# Reading a helical binder's interface on a RelE/ParE family toxin

The target is a RelE/ParE family toxin from unclassified Sulfuricurvum, the toxin half of a type II toxin-antitoxin system.

Target: MKIKFDPEFLYLLTEQIEVIALDKPKAAKAFKQEFFEKCRSLGEMPYRCRKSIYYDDNNVRDMIYKGYTVVYVIREDEIVILSLINHQNFNSGSIEL

The starting design is an 84-residue minibinder.

Starting design: NRRRYRGLRRSTRRAWRAARRFIDAKGTDNFERVDAVLNLLSVVVRIERVMGSNLSEEEANKKLDELEKELEAAEKRLEELMKQ

Computed backbone of the complex, before any changes:
Amino acid sequence: MKIKFDPEFLYLLTEQIEVIALDKPKAAKAFKQEFFEKCRSLGEMPYRCRKSIYYDDNNVRDMIYKGYTVVYVIREDEIVILSLINHQNFNSGSIEL
Amino acid sequence: NRRRYRGLRRSTRRAWRAARRFIDAKGTDNFERVDAVLNLLSVVVRIERVMGSNLSEEEANKKLDELEKELEAAEKRLEELMKQ
């Protein structure tokens, strides 16, 4: 199944990559590469992630990726990555930079 | 640096619009093309960060000289991919 990205998502992803790169350029590069690998895997099993908590639609799913929530929608022949949301999984009460 | 920063803001806005036009024309289902867009946007973010920093004029200009070259290269890469 094809993976497509909303332009707003790409900008949000870039901002997070650049936050990591301030201190750890190698980790930022790995973050991007691992993200693309997860997207390829997602195309193989589109419904494996949980139903989104942000939309009342079974075709909208939430993928947890390194403390972020990646919201995507499953369509007939494609997956569209819609949003990157900072999820406070490890640092309760704080937003991770 | 006020005149330089104003010109750089125009350049980064132009680059962002070029990225959107590229996405509209080529789509985002090819990861090599998406990676080229992300690389362009990374340079935009870095330029904006330098302009908002507390760096000395000399340090900022040194970084911006390099980043402007990177922006030009990243834009040319998108132009090449647009023609494929």

Its second helix does most of the work. Phe31, Val34 and Leu38 cover a greasy patch around the target's Phe5, Leu10 and Phe36, while Asp35 pairs with the target's Lys32. Further along, Ser42, Arg46 and Arg49 gather at the target's Glu18. Helix 1 adds Trp16 on Tyr11 and Ile23 on Pro7, and the loop between the helices places Thr28 at Phe5 and Asp29 at Lys2.

Nobody has made or tested any of these proteins: the structures and the binding effects are all computer predictions.

## Helix 2 across Lys32 and Leu10

Problem: What happens with Arg20Lys/Asp35Lys, one mutation on helix 1 and one on helix 2?

Solution: With Arg20Lys/Asp35Lys, predicted affinity falls sharply, and the starting design remains the best design so far. Asp35 had a salt bridge with the target's Lys32, and Arg20 only grazed Pro7 and Glu8. The variant's pose is too uncertain to read new contacts. A likely factor is that lysine at 35 sets positive charge against positive charge.

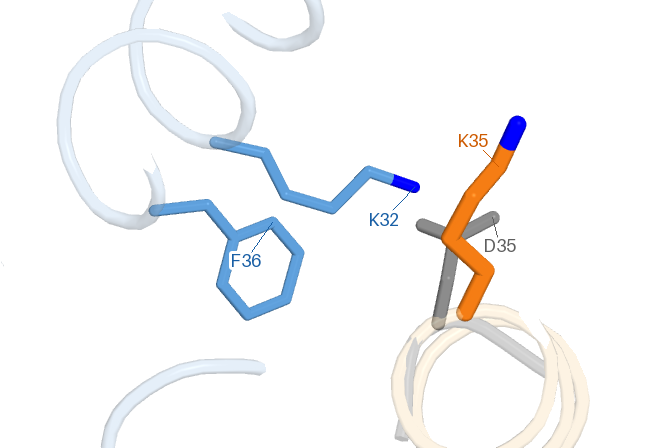
Asp35Lys laid onto the earlier design's pose, with the old side chain gray, the new one orange, and the target's Lys32 and Phe36 blue. These views use one predicted model apiece and draw its polar contacts as dashes; the text goes by what most predictions agree on, which may be fewer bonds.

Problem: How does the middle of helix 2 respond to Leu38Glu/Leu41Ile?

Solution: Leu38Glu/Leu41Ile is far less likely to bind, by the model, and is not kept. Leu38 lay against the target's Leu10, Leu13, Lys32 and Phe36; Glu38 keeps only Lys32. Ile41 still meets Tyr11 and Thr14 but loses Leu10. Arg49 also loses Leu22. A charged side chain probably suits this greasy patch poorly, though the pair does not separate the two effects.

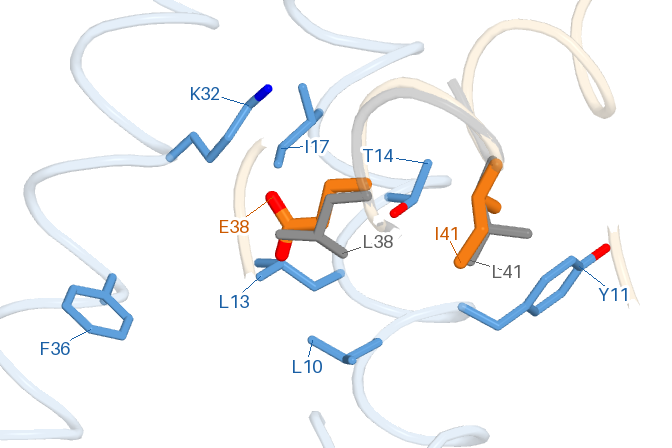
Leu38Glu and Leu41Ile beside the target's Leu10, Leu13, Lys32 and Phe36, with Tyr11, Thr14 and Ile17 also drawn.

Problem: Can Arg20Val/Arg49Lys, on helices 1 and 2, improve the fit?

Solution: For Arg20Val/Arg49Lys, predicted affinity falls, so neither mutation is carried forward. Val20 settles on the target's Pro7, which Arg20 only brushed. Arg49 had hydrogen-bonded to the backbone of Glu18 and lain against Glu18 and Leu22; Lys49 holds no steady contact. Lysine keeps the positive charge, so charge alone may not be enough at 49.

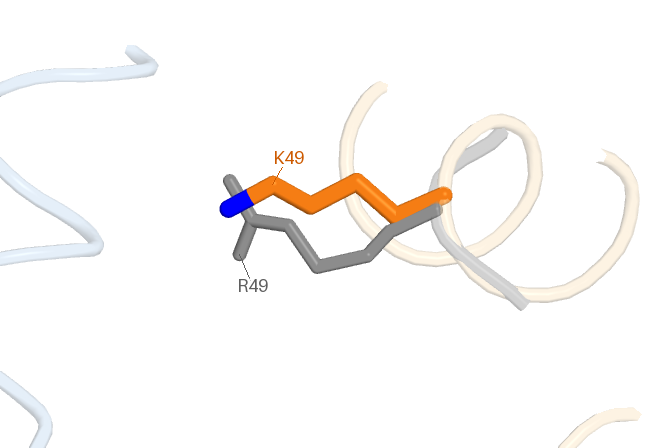
Arg49Lys, with the old binder laid onto the new pose; no target residue is close enough to be drawn.

## Outlying positions and the Phe5–Phe36 patch

Problem: What do Ser11Asp on helix 1 and Glu58Ala on helix 3 do together?

Solution: Ser11Asp/Glu58Ala is more likely to bind, by the model, and becomes the best design so far. Both mutations are carried forward. Neither position has a steady contact with the target before or after, so the contacts do not explain the gain, and the pair does not show which mutation matters.

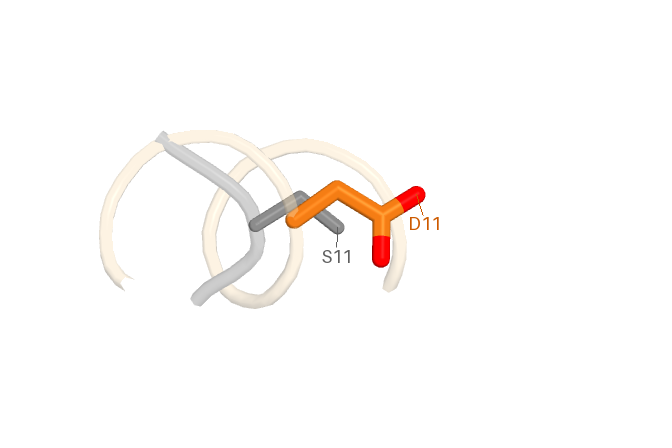
Ser11Asp on helix 1; no target residue is close enough to be drawn.

Problem: Does a larger aromatic ring help in Phe31Trp/Arg46Gly, both on helix 2?

Solution: Phe31Trp/Arg46Gly sends predicted affinity down sharply, and the best design so far stands. Phe31 had touched the target's Ile3, Phe5, Phe36 and Arg40; Trp31 reaches Lys32, Gln33 and Phe36 instead. Gly46 gives up both the packing and the salt bridge with Glu18. Nearby, Val34 loses Leu10, Leu38 loses Phe36, and Ser42 loses its packing on Glu18. Tryptophan's size may be what moves the ring off Phe5, but glycine's missing side chain could cost just as much.

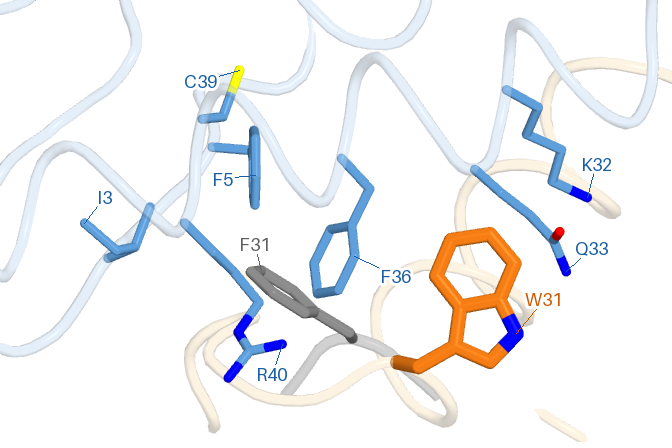
Phe31Trp beside the target's Ile3, Phe5, Phe36 and Arg40, with Lys32, Gln33 and Cys39 also drawn.

Problem: What if lysine enters both the loop and helix 2, as Thr28Lys/Arg46Lys?

Solution: Thr28Lys/Arg46Lys is much less likely to bind, by the model, and is dropped. Thr28 had packed against the target's Phe5 and hydrogen-bonded to its backbone; Lys28 only skims Ile3. Lys46 still lies on Glu18, but without the salt bridge. Ile23 gains Leu10, while Asp29 loses its packing on Lys4 and Ser42 loses its packing on Glu18. Lysine's longer, charged chain may be a poor replacement for compact threonine.

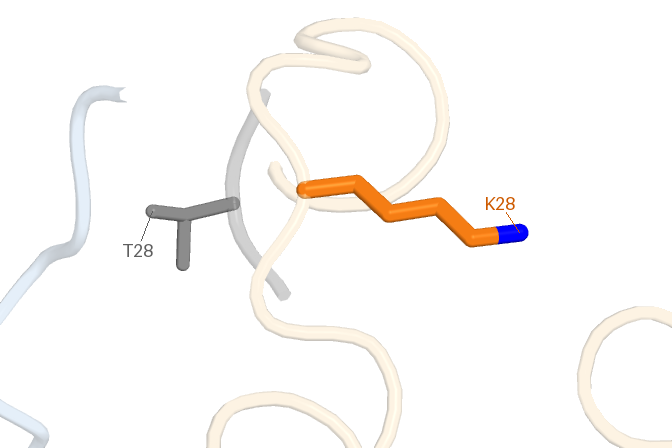
Thr28Lys, with the old binder laid onto the new pose; no target residue is close enough to be drawn.

Problem: How does helix 2 take Phe31Tyr/Arg49Asp?

Solution: Phe31Tyr/Arg49Asp lowers predicted affinity, and the design before it is retained. Tyr31 touches the target's Gln33 and Phe36 but no longer Ile3, Phe5 or Arg40. Asp49 has no steady contact, where Arg49 had held the backbone of Glu18 and packed on Leu22. New contacts appear elsewhere, including a hydrogen bond from Asp29's backbone to Arg40, yet they do not rescue the score. Putting a negative charge near Glu18 is one plausible cost.

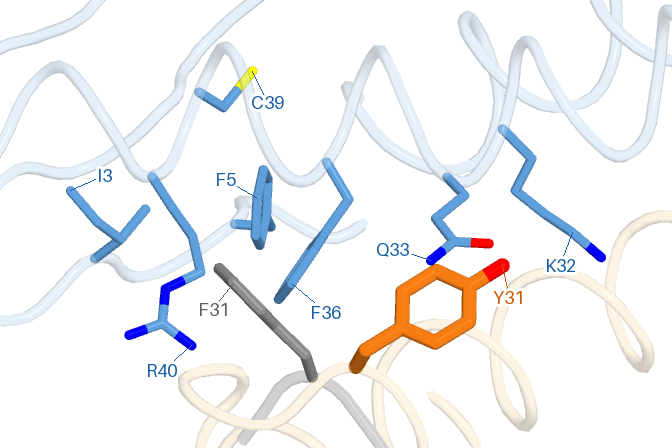
Phe31Tyr beside the target's Ile3, Phe5, Phe36 and Arg40, with Lys32, Gln33 and Cys39 also drawn.

## Helix 1 and the loop at Phe5

Problem: Can Trp16Arg on helix 1 work alongside Thr28Ile in the loop?

Solution: Together, Trp16Arg/Thr28Ile brings a large drop in predicted affinity, and neither is kept. Arg16 stays on the target's Tyr11 and adds a hydrogen bond to it. Ile28 still packs on Phe5 but loses the hydrogen bond to its backbone, as isoleucine's side chain cannot form one. Phe31 also lets go of Ile3 and Phe5, and Asp29 of Lys4. The lost hydrogen bond may contribute to the fall.

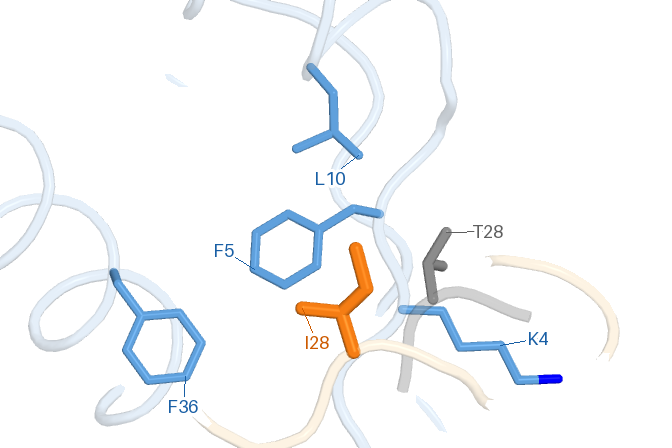
Thr28Ile beside the target's Phe5, with Lys4, Leu10 and Phe36 also drawn.

Problem: What follows from Arg20Gln on helix 1 with Val37Met on helix 2?

Solution: Arg20Gln/Val37Met is less likely to bind, by the model, so the best design so far does not change. The whole pose shifts. Gln20 trades packing on the target's Pro7 for a hydrogen bond to the backbone of Phe5, and Met37 loses Val37's light touch on Leu10. Thr28 gives up its hydrogen bond to Phe5's backbone and gains Phe36, while Phe31 loses Ile3. With so much moving at once, the contacts do not single out a cause.

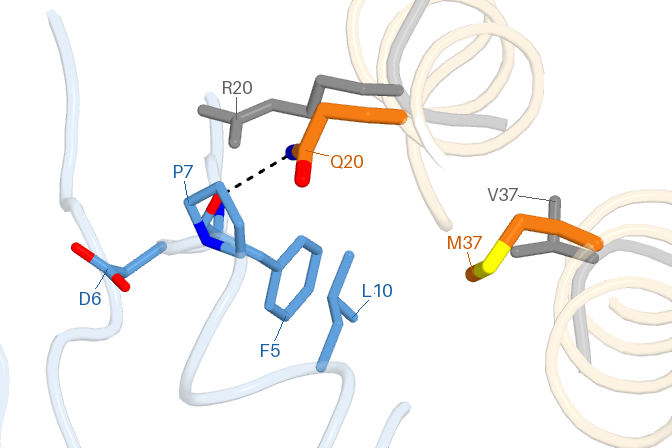
Arg20Gln and Val37Met, with the old binder laid onto the new pose and the target's Phe5, Asp6, Pro7 and Leu10 drawn.

## Helix 2 from Phe36 to Glu18

Problem: Does Phe31Tyr fare differently when paired with Ser42Ala?

Solution: Phe31Tyr/Ser42Ala also shows a fall in predicted affinity and is set aside. Tyr31 keeps only the target's Phe36 from the old set of Ile3, Phe5, Phe36 and Arg40. Ala42 still packs on Glu18 but cannot make serine's side-chain hydrogen bond. Arg49 loses its hydrogen bond to Glu18's backbone too, although Glu48 gains one to Tyr11. Tyrosine's added polar group may suit this greasy patch less well than plain phenylalanine.

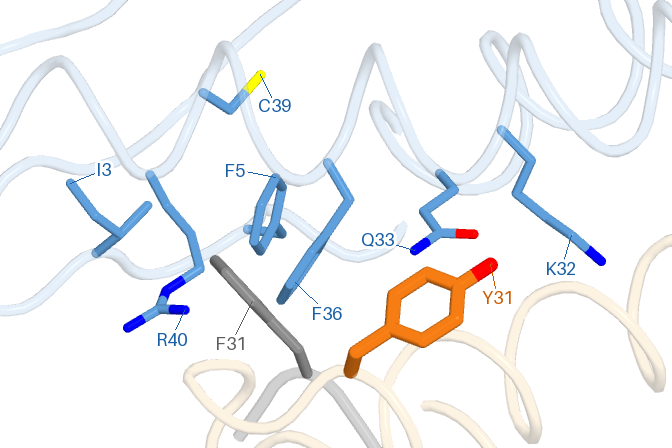
Phe31Tyr beside the target's Ile3, Phe5, Phe36 and Arg40, with Lys32, Gln33 and Cys39 also drawn.

Problem: What if both arginines near Glu18 are replaced, as Arg46Trp/Arg49Asn?

Solution: Arg46Trp/Arg49Asn is far less likely to bind, by the model, and both arginines stay. Trp46 moves onto the target's Leu22 and abandons Glu18, salt bridge included. Asn49 has no steady contact, so the hydrogen bond to Glu18's backbone and the packing on Leu22 both go. Losing two positive charges beside a negative residue is a reasonable explanation.

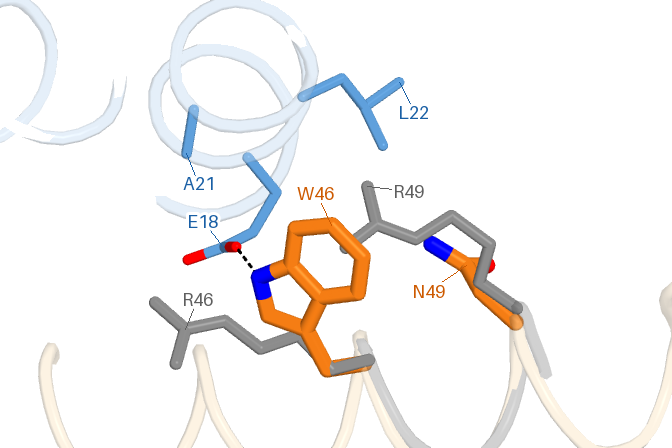
Arg46Trp and Arg49Asn beside the target's Glu18, Ala21 and Leu22.

Problem: Can a greasy residue on helix 1 pay its way in Arg20Ile/Arg46Lys?

Solution: Arg20Ile/Arg46Lys lowers predicted affinity, and the earlier design is kept. Ile20 packs on the target's Pro7 and Leu10, more than Arg20 managed. Lys46, however, hardly meets Glu18, and its salt bridge is gone. Thr28 leaves Phe5 and makes a backbone-to-backbone hydrogen bond with Ile3, while Trp16 moves from Tyr11 to Pro7. The weaker hold on Glu18 may outweigh the gain at 20.

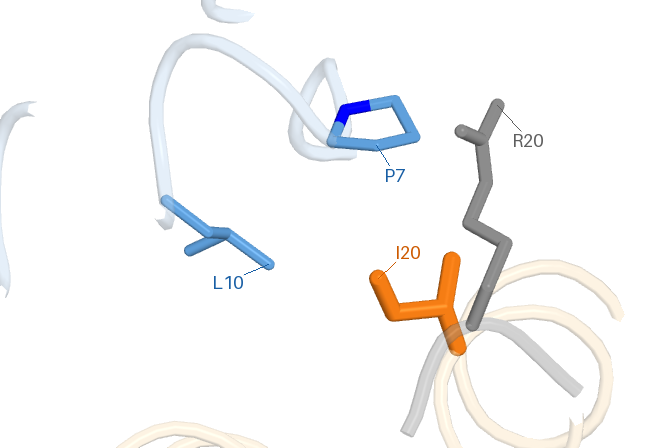
Arg20Ile, with the old binder laid onto the new pose and the target's Pro7 and Leu10 drawn.

## The loop, helix 1 and the centre of helix 2

Problem: Would aromatic rings help in Thr28Phe/Arg49Tyr, in the loop and on helix 2?

Solution: Thr28Phe/Arg49Tyr cuts predicted affinity heavily and is not carried forward. Phe28 packs on the target's Phe5 and Phe36 but forfeits threonine's hydrogen bond to Phe5's backbone, and Tyr49 finds no steady contact. The pose shifts, with Phe31 leaving Ile3 and Phe5 for Lys32 and Gln33. The bulk of Phe28 may crowd Phe31 out of its place.

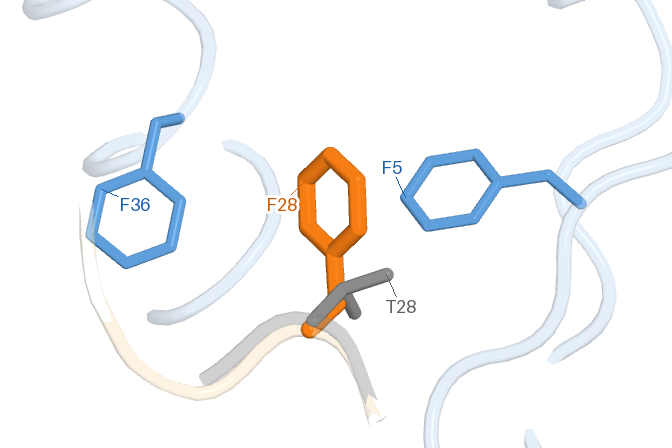
Thr28Phe, with the old binder laid onto the new pose and the target's Phe5 and Phe36 drawn.

Problem: How do Thr28Pro in the loop and Leu38Lys on helix 2 combine?

Solution: Thr28Pro/Leu38Lys is much less likely to bind, by the model, and the best design so far holds. Its predicted pose is too unsure to show what replaces Thr28's contacts with the target's Phe5, or Leu38's with Leu10, Leu13, Lys32 and Phe36. Two costs are plausible: proline's side chain cannot hydrogen-bond, and a lysine at 38 brings charge to a greasy patch beside Lys32.

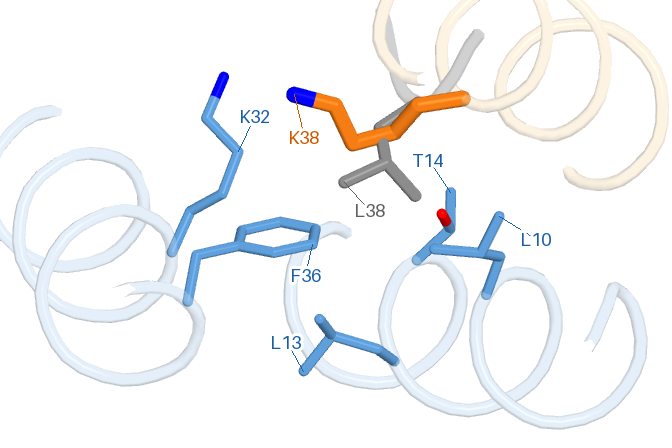
Leu38Lys beside the target's Leu10, Leu13, Lys32 and Phe36, with Thr14 also drawn.

Problem: What does Trp16Arg do when joined by Arg33His on helix 2?

Solution: Trp16Arg/Arg33His raises predicted affinity and becomes the best design so far, with both mutations carried forward. Trp16 had packed on the target's Tyr11, yet Arg16 has no steady contact, and position 33 has none before or after. The contacts therefore do not account for the gain. Trp16Arg was also in the failed pair with Thr28Ile, so its effect may depend on its partner.

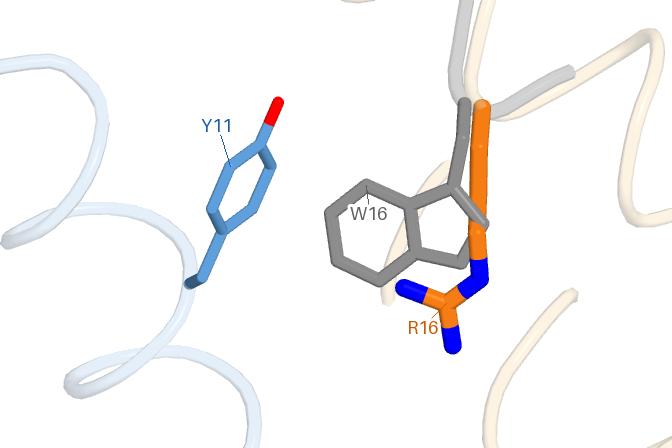
Trp16Arg beside the target's Tyr11.

Problem: Can Ile23Met on helix 1 offset a polar side chain in Phe31Asn?

Solution: Ile23Met/Phe31Asn reduces predicted affinity and is discarded. Met23 keeps the target's Pro7 and adds Leu10. Asn31 merely grazes Arg40, where Phe31 had met Ile3, Phe5, Phe36, Cys39 and Arg40, and Val34 loses Phe5 and Leu10. New salt bridges from Arg16 to Glu8 and Arg20 to Asp6 do not make up the difference. Small, polar asparagine probably cannot fill phenylalanine's place.

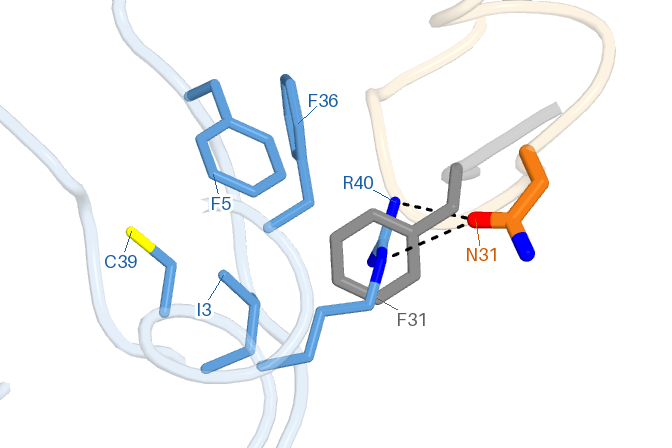
Phe31Asn beside the target's Ile3, Phe5, Phe36, Cys39 and Arg40.

Problem: What is the effect of Asp35Val/Ser42Tyr, both on helix 2?

Solution: Asp35Val/Ser42Tyr is far less likely to bind, by the model, so neither mutation is adopted. Val35 keeps the target's Phe36 but loses the salt bridge with Lys32, as valine carries no charge. Tyr42 packs on Ile17 and Glu18 without serine's hydrogen bond. Arg49 gains a salt bridge with Glu18 just as Arg46 loses its own, and Leu38 lets go of Leu10.

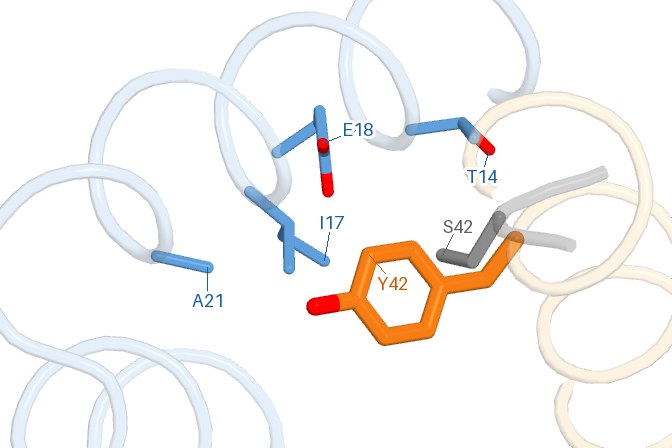
Ser42Tyr beside the target's Thr14, Ile17, Glu18 and Ala21.

## The whole interface

The overall best design carries Ser11Asp, Glu58Ala, Trp16Arg and Arg33His, and the model rates it far more likely to bind than the starting design.

Final design: NRRRYRGLRRDTRRARRAARRFIDAKGTDNFEHVDAVLNLLSVVVRIERVMGSNLSEAEANKKLDELEKELEAAEKRLEELMKQ

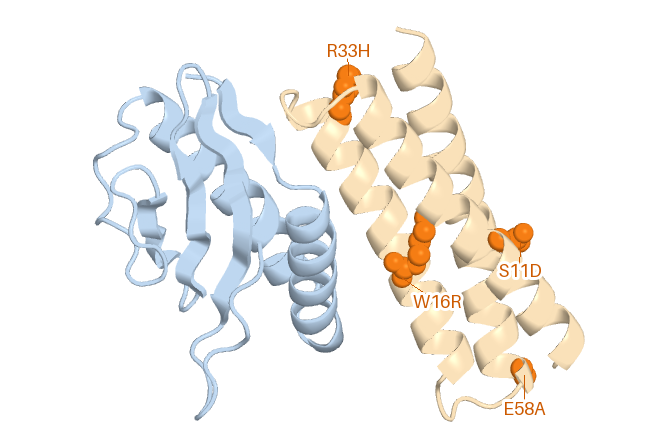
The whole final complex, target pale blue and binder pale orange, with the side chains that differ from the start as orange spheres.

## What this target wants from a binder

The predictions favor a greasy stretch on helix 2 with charged and polar residues around it. Phe31 belongs over the target's Ile3, Phe5 and Phe36: tryptophan, tyrosine and asparagine all lose part of that contact and come in variants that score worse. Leu38 should stay greasy, since both charged replacements sit in variants that fall far.

Around that stretch, charge should answer charge. A negative residue at 35 suits Lys32, and arginines at 46 and 49 suit Glu18 and its backbone; lysine is no equal substitute in the variants tried. Serine at 42 adds a hydrogen bond to Glu18. In the loop, threonine at 28 both packs on Phe5 and bonds to its backbone, and lysine, isoleucine, phenylalanine and proline all appear in heavily losing variants.

These lessons keep some doubt, because every variant pairs two mutations. Position 20 is the least clear: extra greasy contact there never comes with a better score. Both gains come from mutations whose new side chains make no steady contact with the target, so positions outside the core interface deserve exploring too, even where the contacts cannot say why they help.